User: The target is a bacterial DUF4262 domain-containing protein.

Target sequence: METNERIVSRKIREDLRRYGWTVLSTVYHNVAFIHTLGLHWSYQHPDFEVLGLPEALGTALLNELAQRVKNGQRVRSGDLLEDVAEDVALWVTANPLDPEGTPLLNGRLRIIWPDNDGRYPWDADCEPCSRTQLLFPDSTMPNREELEAQALSQFALPT

Starting nanobody, numbered sequentially like the target: QVQLQESGGGLVQSGGSLRLSCAASRNILSFLSMGWYRQAPGNQRELVASISFTGRTKYVDSVKGRFTISRDIAENTVYLQMNSLNPEDTAVYYCKGKGSQDLETEDYWGKGTQVTVSS

Predicted starting complex, target first:
């Protein structure tokens, strides 16, 4: 019987060969964390990440962005992507806790998505489920409420 | 394989109403967007209404105030409520979903349902 690690390793190798990227997902503090792997090597572009979306939706979103990179589009921190999903503006940041600050060490671009009313996590009254996308999956996580309060106190509104 | 199946088309008198349904073979929240398009004979297929993954809607100007797109996530179904129909709304109506398969995003189309509005 083939192990999980061998199945995942074969998926990664096959995807990188065929497409130049793959999409990986994990659960981090009960939140889906989804990211690309391979855009840096294949297209000299940062990989993408998204938190808080259902796995299938987040995967579709990141595959669309990766296809755009493959086709020559360049995406940078501070970009607002309005044509990826119909009538939804996606915010791109290298540092979700300080959008104008130093990029995170992982080198990925985080995609920040709005709630149903077009509000982002730093807006008043943003839906709580949308605010989970401010979590730091690569650090010790105290609790969701503490992380949200810290993130909100540090973010400036995009201009 | 993703399948989209439209229903609810038919013949209706001017001023009447119809409700179209699009049943999806998978969770509709896996699509970046879903929408309704229409094509009359001799014309290009045009957007009528769309709904994004956040639930935001968009309409072509000619149907604003008359048509409403909605979804029922539990039933994996997208609807188009069409009120105050006129003969210019006569077309084949197609359901479309934008989603991902095998790491590539694709558009998935239903086979269409005929709407005919008599004067």
């Amino acid at each position: 019987m083939e192990t999980n690690e061998r199945i995942v390793s074969r998926k990664i190798r096959e995807d990188l060969r065929r497409y130049g990227w793959t999409v990986l997902s994990t659960v981090y503090h009960n939140v889906a964390f989804i990211h690309t792997l391979g855009l840096h090597w294949s297209y000299q572009h940062p990989d993408f990440e998204v938190l808080g979306l259902p796995e299938a939706l987040g995967t579709a979103l990141l595959n669309e962005l990766a296809q755009r990179v493959k086709n020559g589009q360049r995406v940078r921190s501070g970009d607002l992507l309005e044509d990826v999903a119909e009538d939804v503006a996606l915010w791109v940041t290298a540092n979700p806790l300080d959008p104008e600050g130093t990029p995170l060490l992982n080198g990925r671009l985080r995609i920040i998505w709005p709630d149903n009313d077009g509000r982002y996590p730093w807006d008043a009254d943003c839906e709580p489920c949308s605010r989970t996308q401010l979590l730091f999956p690569d650090s010790t996580m105290p609790n969701r409420e503490e992380l949200e309060a810290q993130a909100l106190s540090q973010f400036a509104l995009p201009t | 394989q993703v399948q989209l199946q439209e229903s609810g088309g038919g013949l209706v008198q001017s001023g009447g109403s119809l409700r179209l349904s699009c049943a999806a073979s998978r969770n509709i929240l896996s699509f970046l967007s879903m929408g309704w398009y229409r094509q009359a004979p001799g014309n290009q297929r045009e957007l009528v209404a769309s709904i994004s993954f956040t639930g935001r809607t968009k309409y072509v100007d000619s149907v604003k105030g008359r048509f409403t797109i909605s979804r029922d996530i539990a039933e994996n179904t997208v609807y188009l409520q069409m009120n105050s129909l006129n003969p210019e709304d006569t077309a084949v109506y197609y359901c479309k979903g934008k989603g991902s398969q095998d790491l590539e995003t694709e558009d998935y189309w239903g086979k269409g349902t005929q709407v005919t509005v008599s004067s």

All structures and binding effects here come from computation, not measurement.

The first trial is Leu29→Asp + Glu104→Ile. Binder Leu29 in CDR1 grazes target Leu57, and Glu104 in CDR3 rests on target Tyr19. Would binding get stronger?

Model: Yes, it is predicted to strengthen, and this becomes the incumbent. Asp29 still only grazes Leu57, and Ile104 stays on Tyr19. Binder Leu32 and Thr105 also rearrange their contacts. A hydrophobic side chain probably suits the aromatic ring better than a carboxylate, though neither substitution is tested alone.

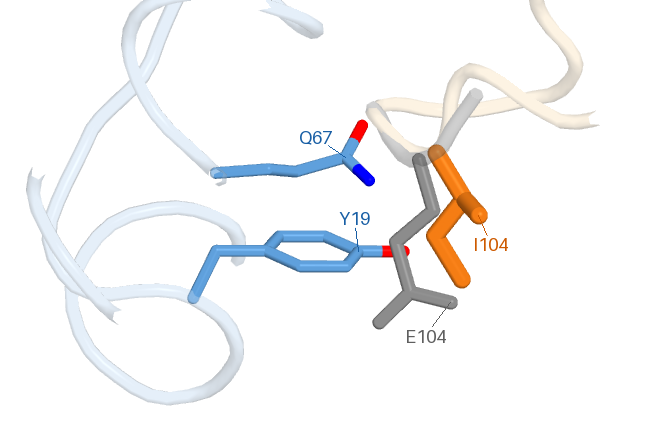
Glu104→Ile beside target Tyr19 and Gln67, with the old side chain gray, the new one orange and target residues blue. Only one of the repeated predictions is pictured each time, with dashes for its possible hydrogen bonds; some don't hold up in repeat predictions, and the text doesn't count them.

User: Next is Phe53→Asp + Ile104→Arg. Phe53 in CDR2 nestles among target Leu53, Leu57, Ala85, Val88 and Trp113, while Ile104 lies on Tyr19. Is this a better binder than the incumbent?

Model: No, it is predicted to be far poorer, and no reliable bound arrangement emerges. Both substitutions put charge against nonpolar surfaces, and burying aspartate in that hydrophobic pocket is likely to be especially costly.

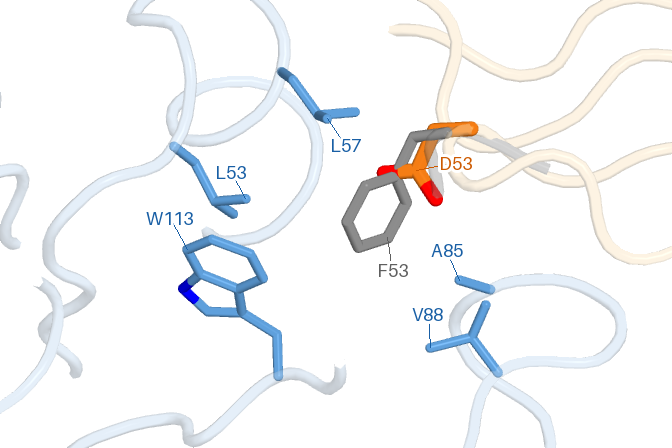
Phe53→Asp with target Leu53, Leu57, Ala85, Val88 and Trp113.

User: Binder Ser52 skims target Glu86 and Val88, and Ser100 touches target Ala60 and hydrogen-bonds to Asn63. Does Ser52→Thr + Ser100→Pro strengthen the hold?

Model: No, modelled binding gets much weaker. Thr52 sits closer against Glu86 and Val88, but binder Phe53 loses target Trp113. Pro100 keeps Ala60 without the hydrogen bond. Proline lacks a hydroxyl and restricts the backbone, so it may suit this part of CDR3 poorly.

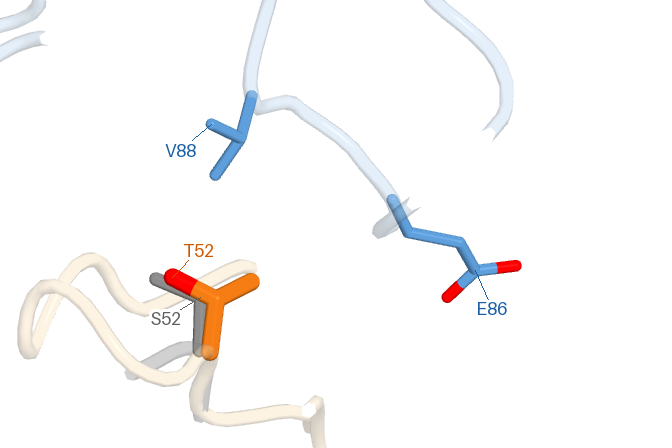
Ser52→Thr beside target Glu86 and Val88.

User: Take Phe53→Ile + Thr105→His. Phe53 fills the hydrophobic pocket, and Thr105 touches target Glu64 and hydrogen-bonds with Ala60 and Gln67. How does this variant fare?

Model: It fares far worse in the prediction, which cannot place it on the target with confidence. Isoleucine may be the wrong shape to replace a flat ring, or histidine may crowd the target helix.

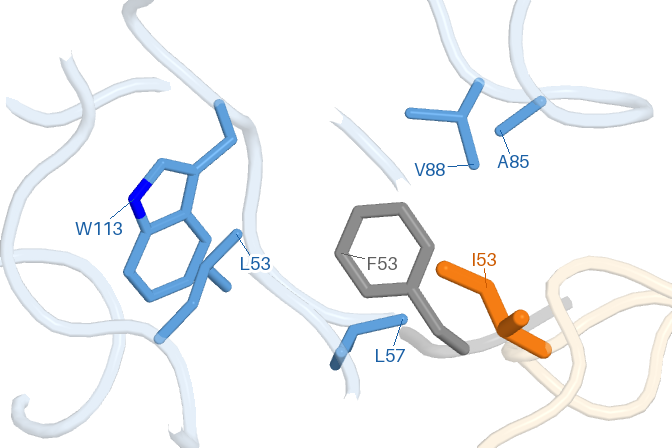
Phe53→Ile among target Leu53, Leu57, Ala85, Val88 and Trp113.

User: Binder Leu103 touches target Asp15, Tyr19, Trp21, Thr22, Val23 and Asn63, and Thr105 lies along Ala60, Glu64 and Gln67. Give me a call on Leu103→Asn + Thr105→Val: keep, cut or indifferent?

Model: Keep; predicted binding improves, making this the new incumbent. Asn103 touches only Tyr19, Trp21 and Asn63, but adds a hydrogen bond to the Trp21 backbone. Val105 gives up the Ala60 bond, rests on Asn63 and Glu64, and retains its backbone bond to Gln67. A well-placed amide may be worth more here than broad hydrophobic contact, although the credit belongs to the pair.

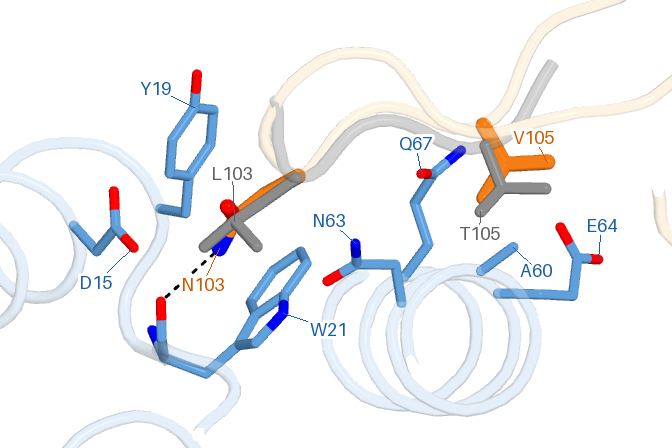
Leu103→Asn + Thr105→Val with target Asp15, Tyr19, Trp21, Ala60, Asn63, Glu64 and Gln67.

User: Binder Ser52 brushes target Glu86 and Val88, and Gly55 just reaches target Asn116. If the binder carried Ser52→Lys + Gly55→Tyr, would it bind more strongly?

Model: No, it is expected to weaken sharply. Lys52 forms a salt bridge with Glu86, and Tyr55 leans on Asn116. However, binder Ser50, Phe53 and Arg56 lose links to target Glu86, Trp113 and Asn116, respectively. The added bulk may unsettle CDR2.

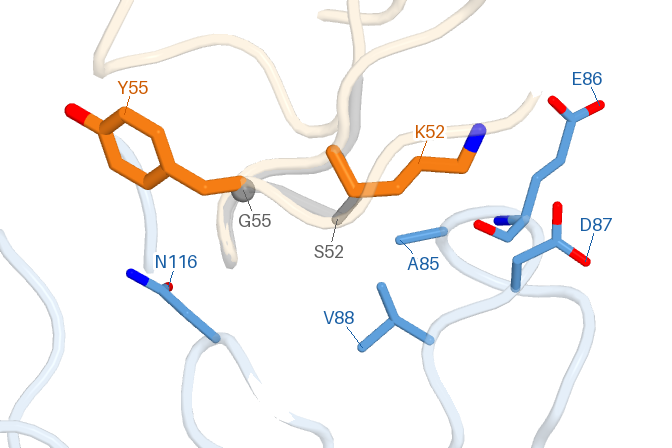
Ser52→Lys + Gly55→Tyr near target Ala85, Glu86, Asp87, Val88 and Asn116.

User: Binder Thr54 rests on target Val88. Arg56 has a salt bridge to target Asp87 and hydrogen bonds with Asp87 and Asn116. Is Thr54→Asp + Arg56→Tyr the better binder?

Model: No, it is computed to be poorer. Asp54 adds contact with target Asp115 and a backbone hydrogen bond with Asn116, while Tyr56 merely lies against Asp87. Binder Lys58 takes up a salt bridge to Asp87, but removing a positive charge and adding a negative one probably suits these acidic loops badly.

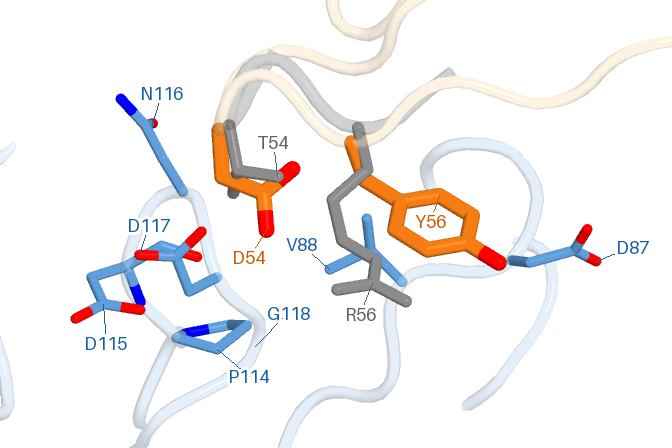
Thr54→Asp + Arg56→Tyr by target Asp87, Val88 and the loop from Pro114 to Gly118.

User: Binder Asp102 hydrogen-bonds through its backbone to target Asn63, and Ile104 covers target Tyr19. Does Asp102→Leu + Ile104→Thr strengthen binding?

Model: No, predicted binding gets weaker. Leu102 preserves the backbone bond, but Thr104 only skims Tyr19 and Gln67. Reduced cover of the tyrosine ring is a plausible cause, though a cost from losing the aspartate cannot be excluded.

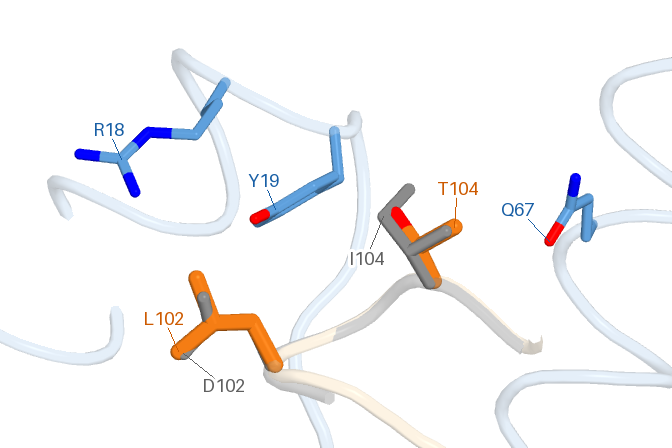
Asp102→Leu + Ile104→Thr near target Arg18, Tyr19 and Gln67.

User: Binder Ser50 hydrogen-bonds to target Glu86, and Thr54 sits on target Val88. How does Ser50→Lys + Thr54→Val compare with the incumbent?

Model: It fares about equally in the prediction, so the incumbent stays. Lys50 trades the Glu86 bond for a salt bridge with target Asp87, which binder Lys58 also engages. Val54, similar in shape to threonine, keeps Val88 and reaches Asp115 and Asn116. The extra contacts bring no evident gain.

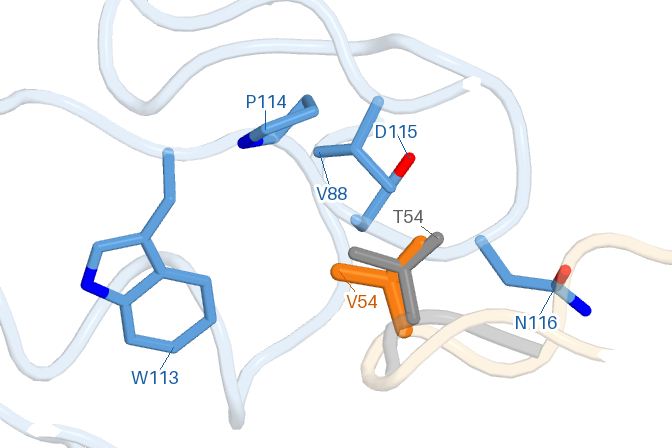
Thr54→Val with target Val88, Trp113, Pro114, Asp115 and Asn116.

User: Binder Gly55 grazes target Asn116. Lys98 forms a salt bridge with target Glu64 and a hydrogen bond to the Val84 backbone, but sits near the like-charged Arg68. Keep, cut or indifferent on Gly55→Ala + Lys98→Val?

Model: Cut; modelled binding worsens. Ala55 adds little, Val98 has no lasting contact with the target, and binder Arg56 loses a bond to Asn116. The lysine's two polar links probably outweigh any repulsion from Arg68.

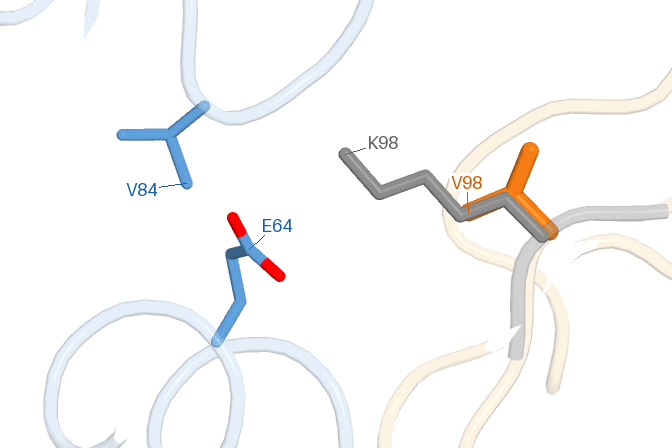
Lys98→Val beside target Glu64 and Val84.

User: Binder Phe53 occupies the hydrophobic pocket, and Asn103 bonds to the backbone of target Trp21. Would Phe53→Met + Asn103→Ile make binding stronger?

Model: No, the prediction is much weaker binding. Met53 keeps target Leu53, Leu57 and Ala85 but misses Val88 and Trp113. Ile103 touches target Asp15, Tyr19 and Trp21 without the hydrogen bond. Binder Ser100 also loses its bond to target Asn63, and Asp102 moves near both Lys11 and the like-charged Asp15. An underfilled pocket and a shifted CDR3 could each contribute.

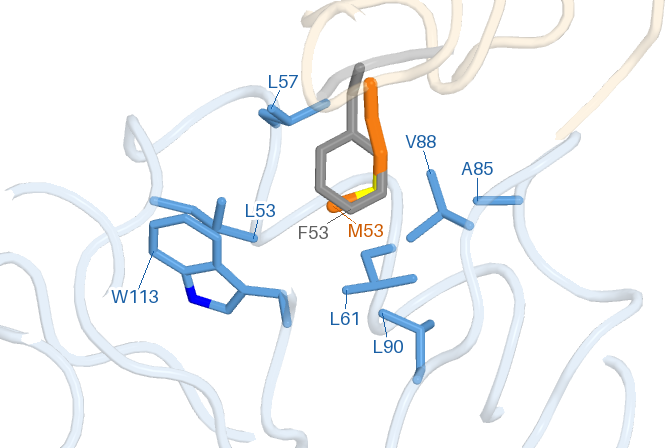
Phe53→Met with target Leu53, Leu57, Leu61, Ala85, Val88, Leu90 and Trp113.

User: Binder Thr54 contacts target Val88, and Asp102 has its backbone bond to target Asn63. Does Thr54→Tyr + Asp102→Glu beat the incumbent?

Model: No, it is a far poorer binder by prediction. Tyr54 spreads over target Pro114, Asp115 and Asn116, bonding to the Pro114 backbone. Glu102 gains a salt bridge with target Arg18 and a hydrogen bond to Tyr19. Yet binder Phe53 loses target Leu53 and Trp113, which suggests that its bulky new neighbor pries it partly out of the pocket.

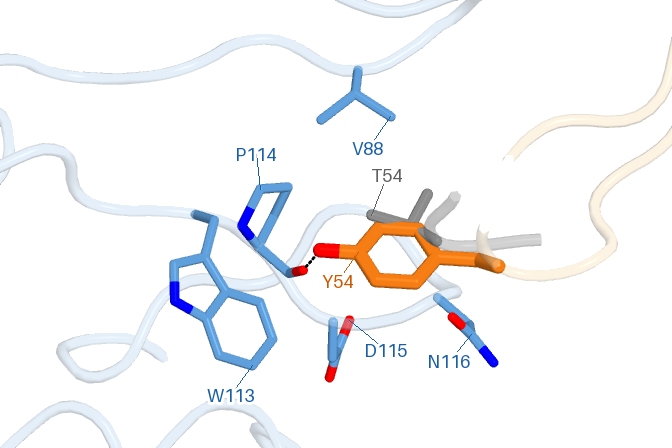
Thr54→Tyr against target Val88, Trp113, Pro114, Asp115 and Asn116.

User: Binder Lys98 links to target Glu64 and Val84, and Val105 meets target Asn63, Glu64 and Gln67. Does Lys98→Pro + Val105→Thr tighten the grip?

Model: No, computed binding falls steeply, with no dependable bound structure. Earlier incumbents accommodate Thr105, so proline is the likelier cause. It removes the charge and may distort the base of CDR3.

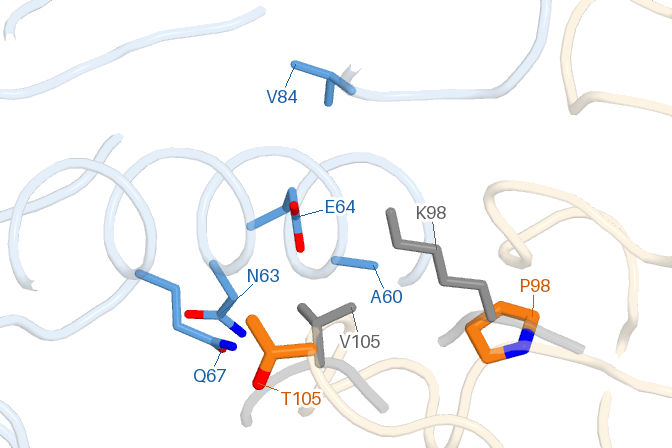
Lys98→Pro + Val105→Thr, overlaid on the incumbent's pose, with target Ala60, Asn63, Glu64, Gln67 and Val84.

User: Binder Leu32 in CDR1 sits against target Ala60, Leu61 and Glu64, while Ser52 lightly touches target Glu86 and Val88. How does Leu32→Phe + Ser52→Gly fare?

Model: It is predicted to fare far worse. Phe32 keeps the leucine's contacts and extends to target Val84 and Ala85, while binder Lys98 loses its bond to Val84. The ring may crowd the lysine, and Gly52, still barely in contact, may leave CDR2 too flexible.

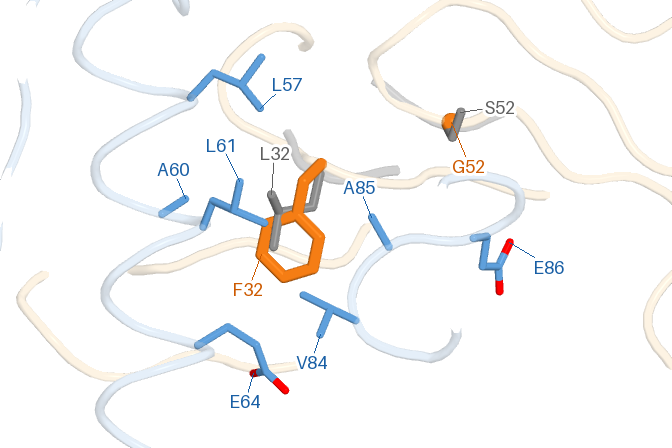
Leu32→Phe with target Leu57, Ala60, Leu61, Glu64, Val84, Ala85 and Glu86.

User: Binder Ser52 sits at the edge of target Glu86 and Val88, and Asn103 bonds to target Trp21 beside Tyr19 and Asn63. What is your call on Ser52→Val + Asn103→Ile?

Model: Cut; expected binding worsens greatly. Val52 presses on target Ala85, Glu86 and Val88. Ile103 adds target Asp15 but forfeits the hydrogen bond, and binder Ser100 lets go of target Ala60 and Asn63. The Asn63 bond disappears in both Ile103 variants, hinting that this branched side chain displaces the loop.

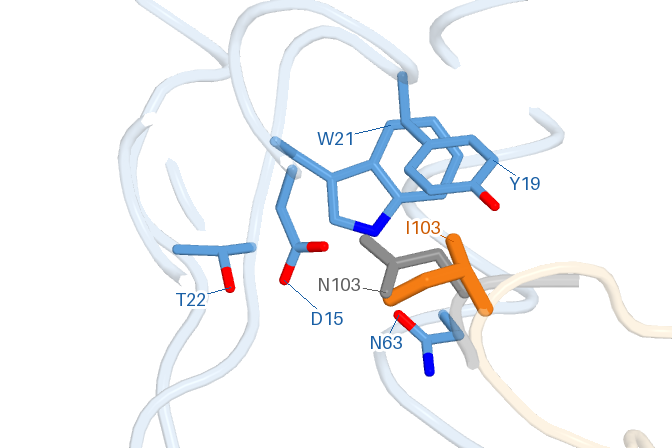
Asn103→Ile with target Asp15, Tyr19, Trp21, Thr22 and Asn63.

User: Binder Gly55 and Thr57 only brush target Asn116 and Asp87, respectively. With Gly55→Arg + Thr57→Tyr, would binding get stronger?

Model: No, predicted binding stays about the same, and the incumbent remains. Arg55 reaches target Glu127 for a salt bridge, while Tyr57 makes no stable contact. Binder Phe53 loses target Trp113, and Arg56 loses a bond to Asn116 while gaining Val88. The new bridge may offset those losses.

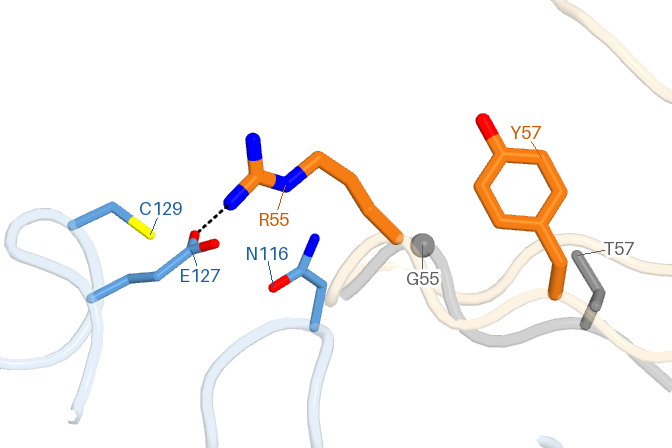
Gly55→Arg + Thr57→Tyr with target Asn116, Glu127 and Cys129.

User: Binder Phe53 spans the pocket from target Leu53 to Trp113, and Asp102 holds target Asn63 through its backbone. Is Phe53→Tyr + Asp102→Ser better than the incumbent?

Model: No, it is modelled as much poorer. Tyr53 retains target Leu57, Ala85 and Val88 but loses Leu53 and Trp113. Ser102 keeps the backbone bond, although binder Ser100 loses target Ala60 and Asn63. The pocket may have no place for a hydroxyl, and the aspartate may help shape CDR3.

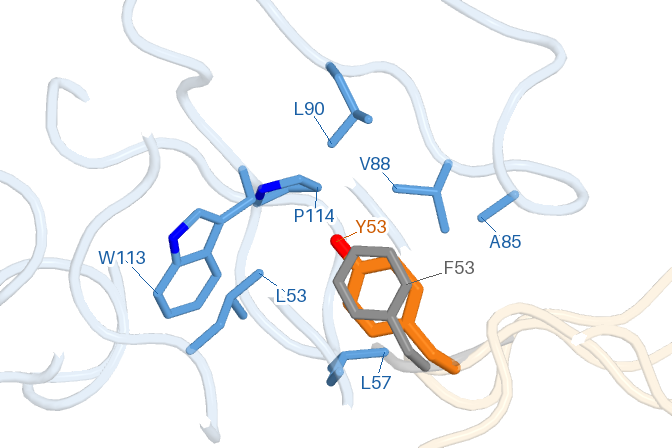
Phe53→Tyr with target Leu53, Leu57, Ala85, Val88, Leu90, Trp113 and Pro114.

User: Which design is best overall?

Model: The one carrying Leu29→Asp + Leu103→Asn + Glu104→Ile + Thr105→Val. It is predicted to bind far better than the start, with a confidently modelled interface.

Final sequence: QVQLQESGGGLVQSGGSLRLSCAASRNIDSFLSMGWYRQAPGNQRELVASISFTGRTKYVDSVKGRFTISRDIAENTVYLQMNSLNPEDTAVYYCKGKGSQDNIVEDYWGKGTQVTVSS

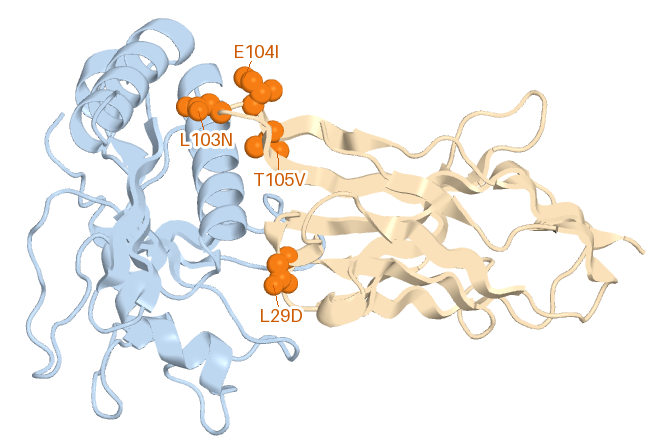
The final complex, with the target pale blue, the binder pale orange and side chains that differ from the start as orange spheres.

User: What does this target want from a binder?

Model: The predictions favor a hydrophobic core with well-placed polar links around it, though paired substitutions make each preference an inference. Binder Phe53 fills the pocket of target Leu53, Leu57, Ala85, Val88 and Trp113, and every variant replacing it scores far lower. Binder Leu32 supplies a medium-sized aliphatic side chain against target Ala60 and Leu61.

Positive charge is favored at binder positions 56 and 98, facing target Asp87 and Glu64. CDR2 seems to prefer serine at 52 and a compact threonine or valine at 54. In CDR3, the predictions favor Ser100 bonding to target Asn63, aspartate at 102, an amide at 103 for the target's Trp21 backbone, hydrophobic Ile104 on its Tyr19, and a small branched residue at 105.

They argue against charge or a hydroxyl in the pocket, bulk at binder positions 32, 52 and 54, proline at 98 or 100, and isoleucine at 103. Extra contacts at the rim bring no predicted gain when they disturb the central ones.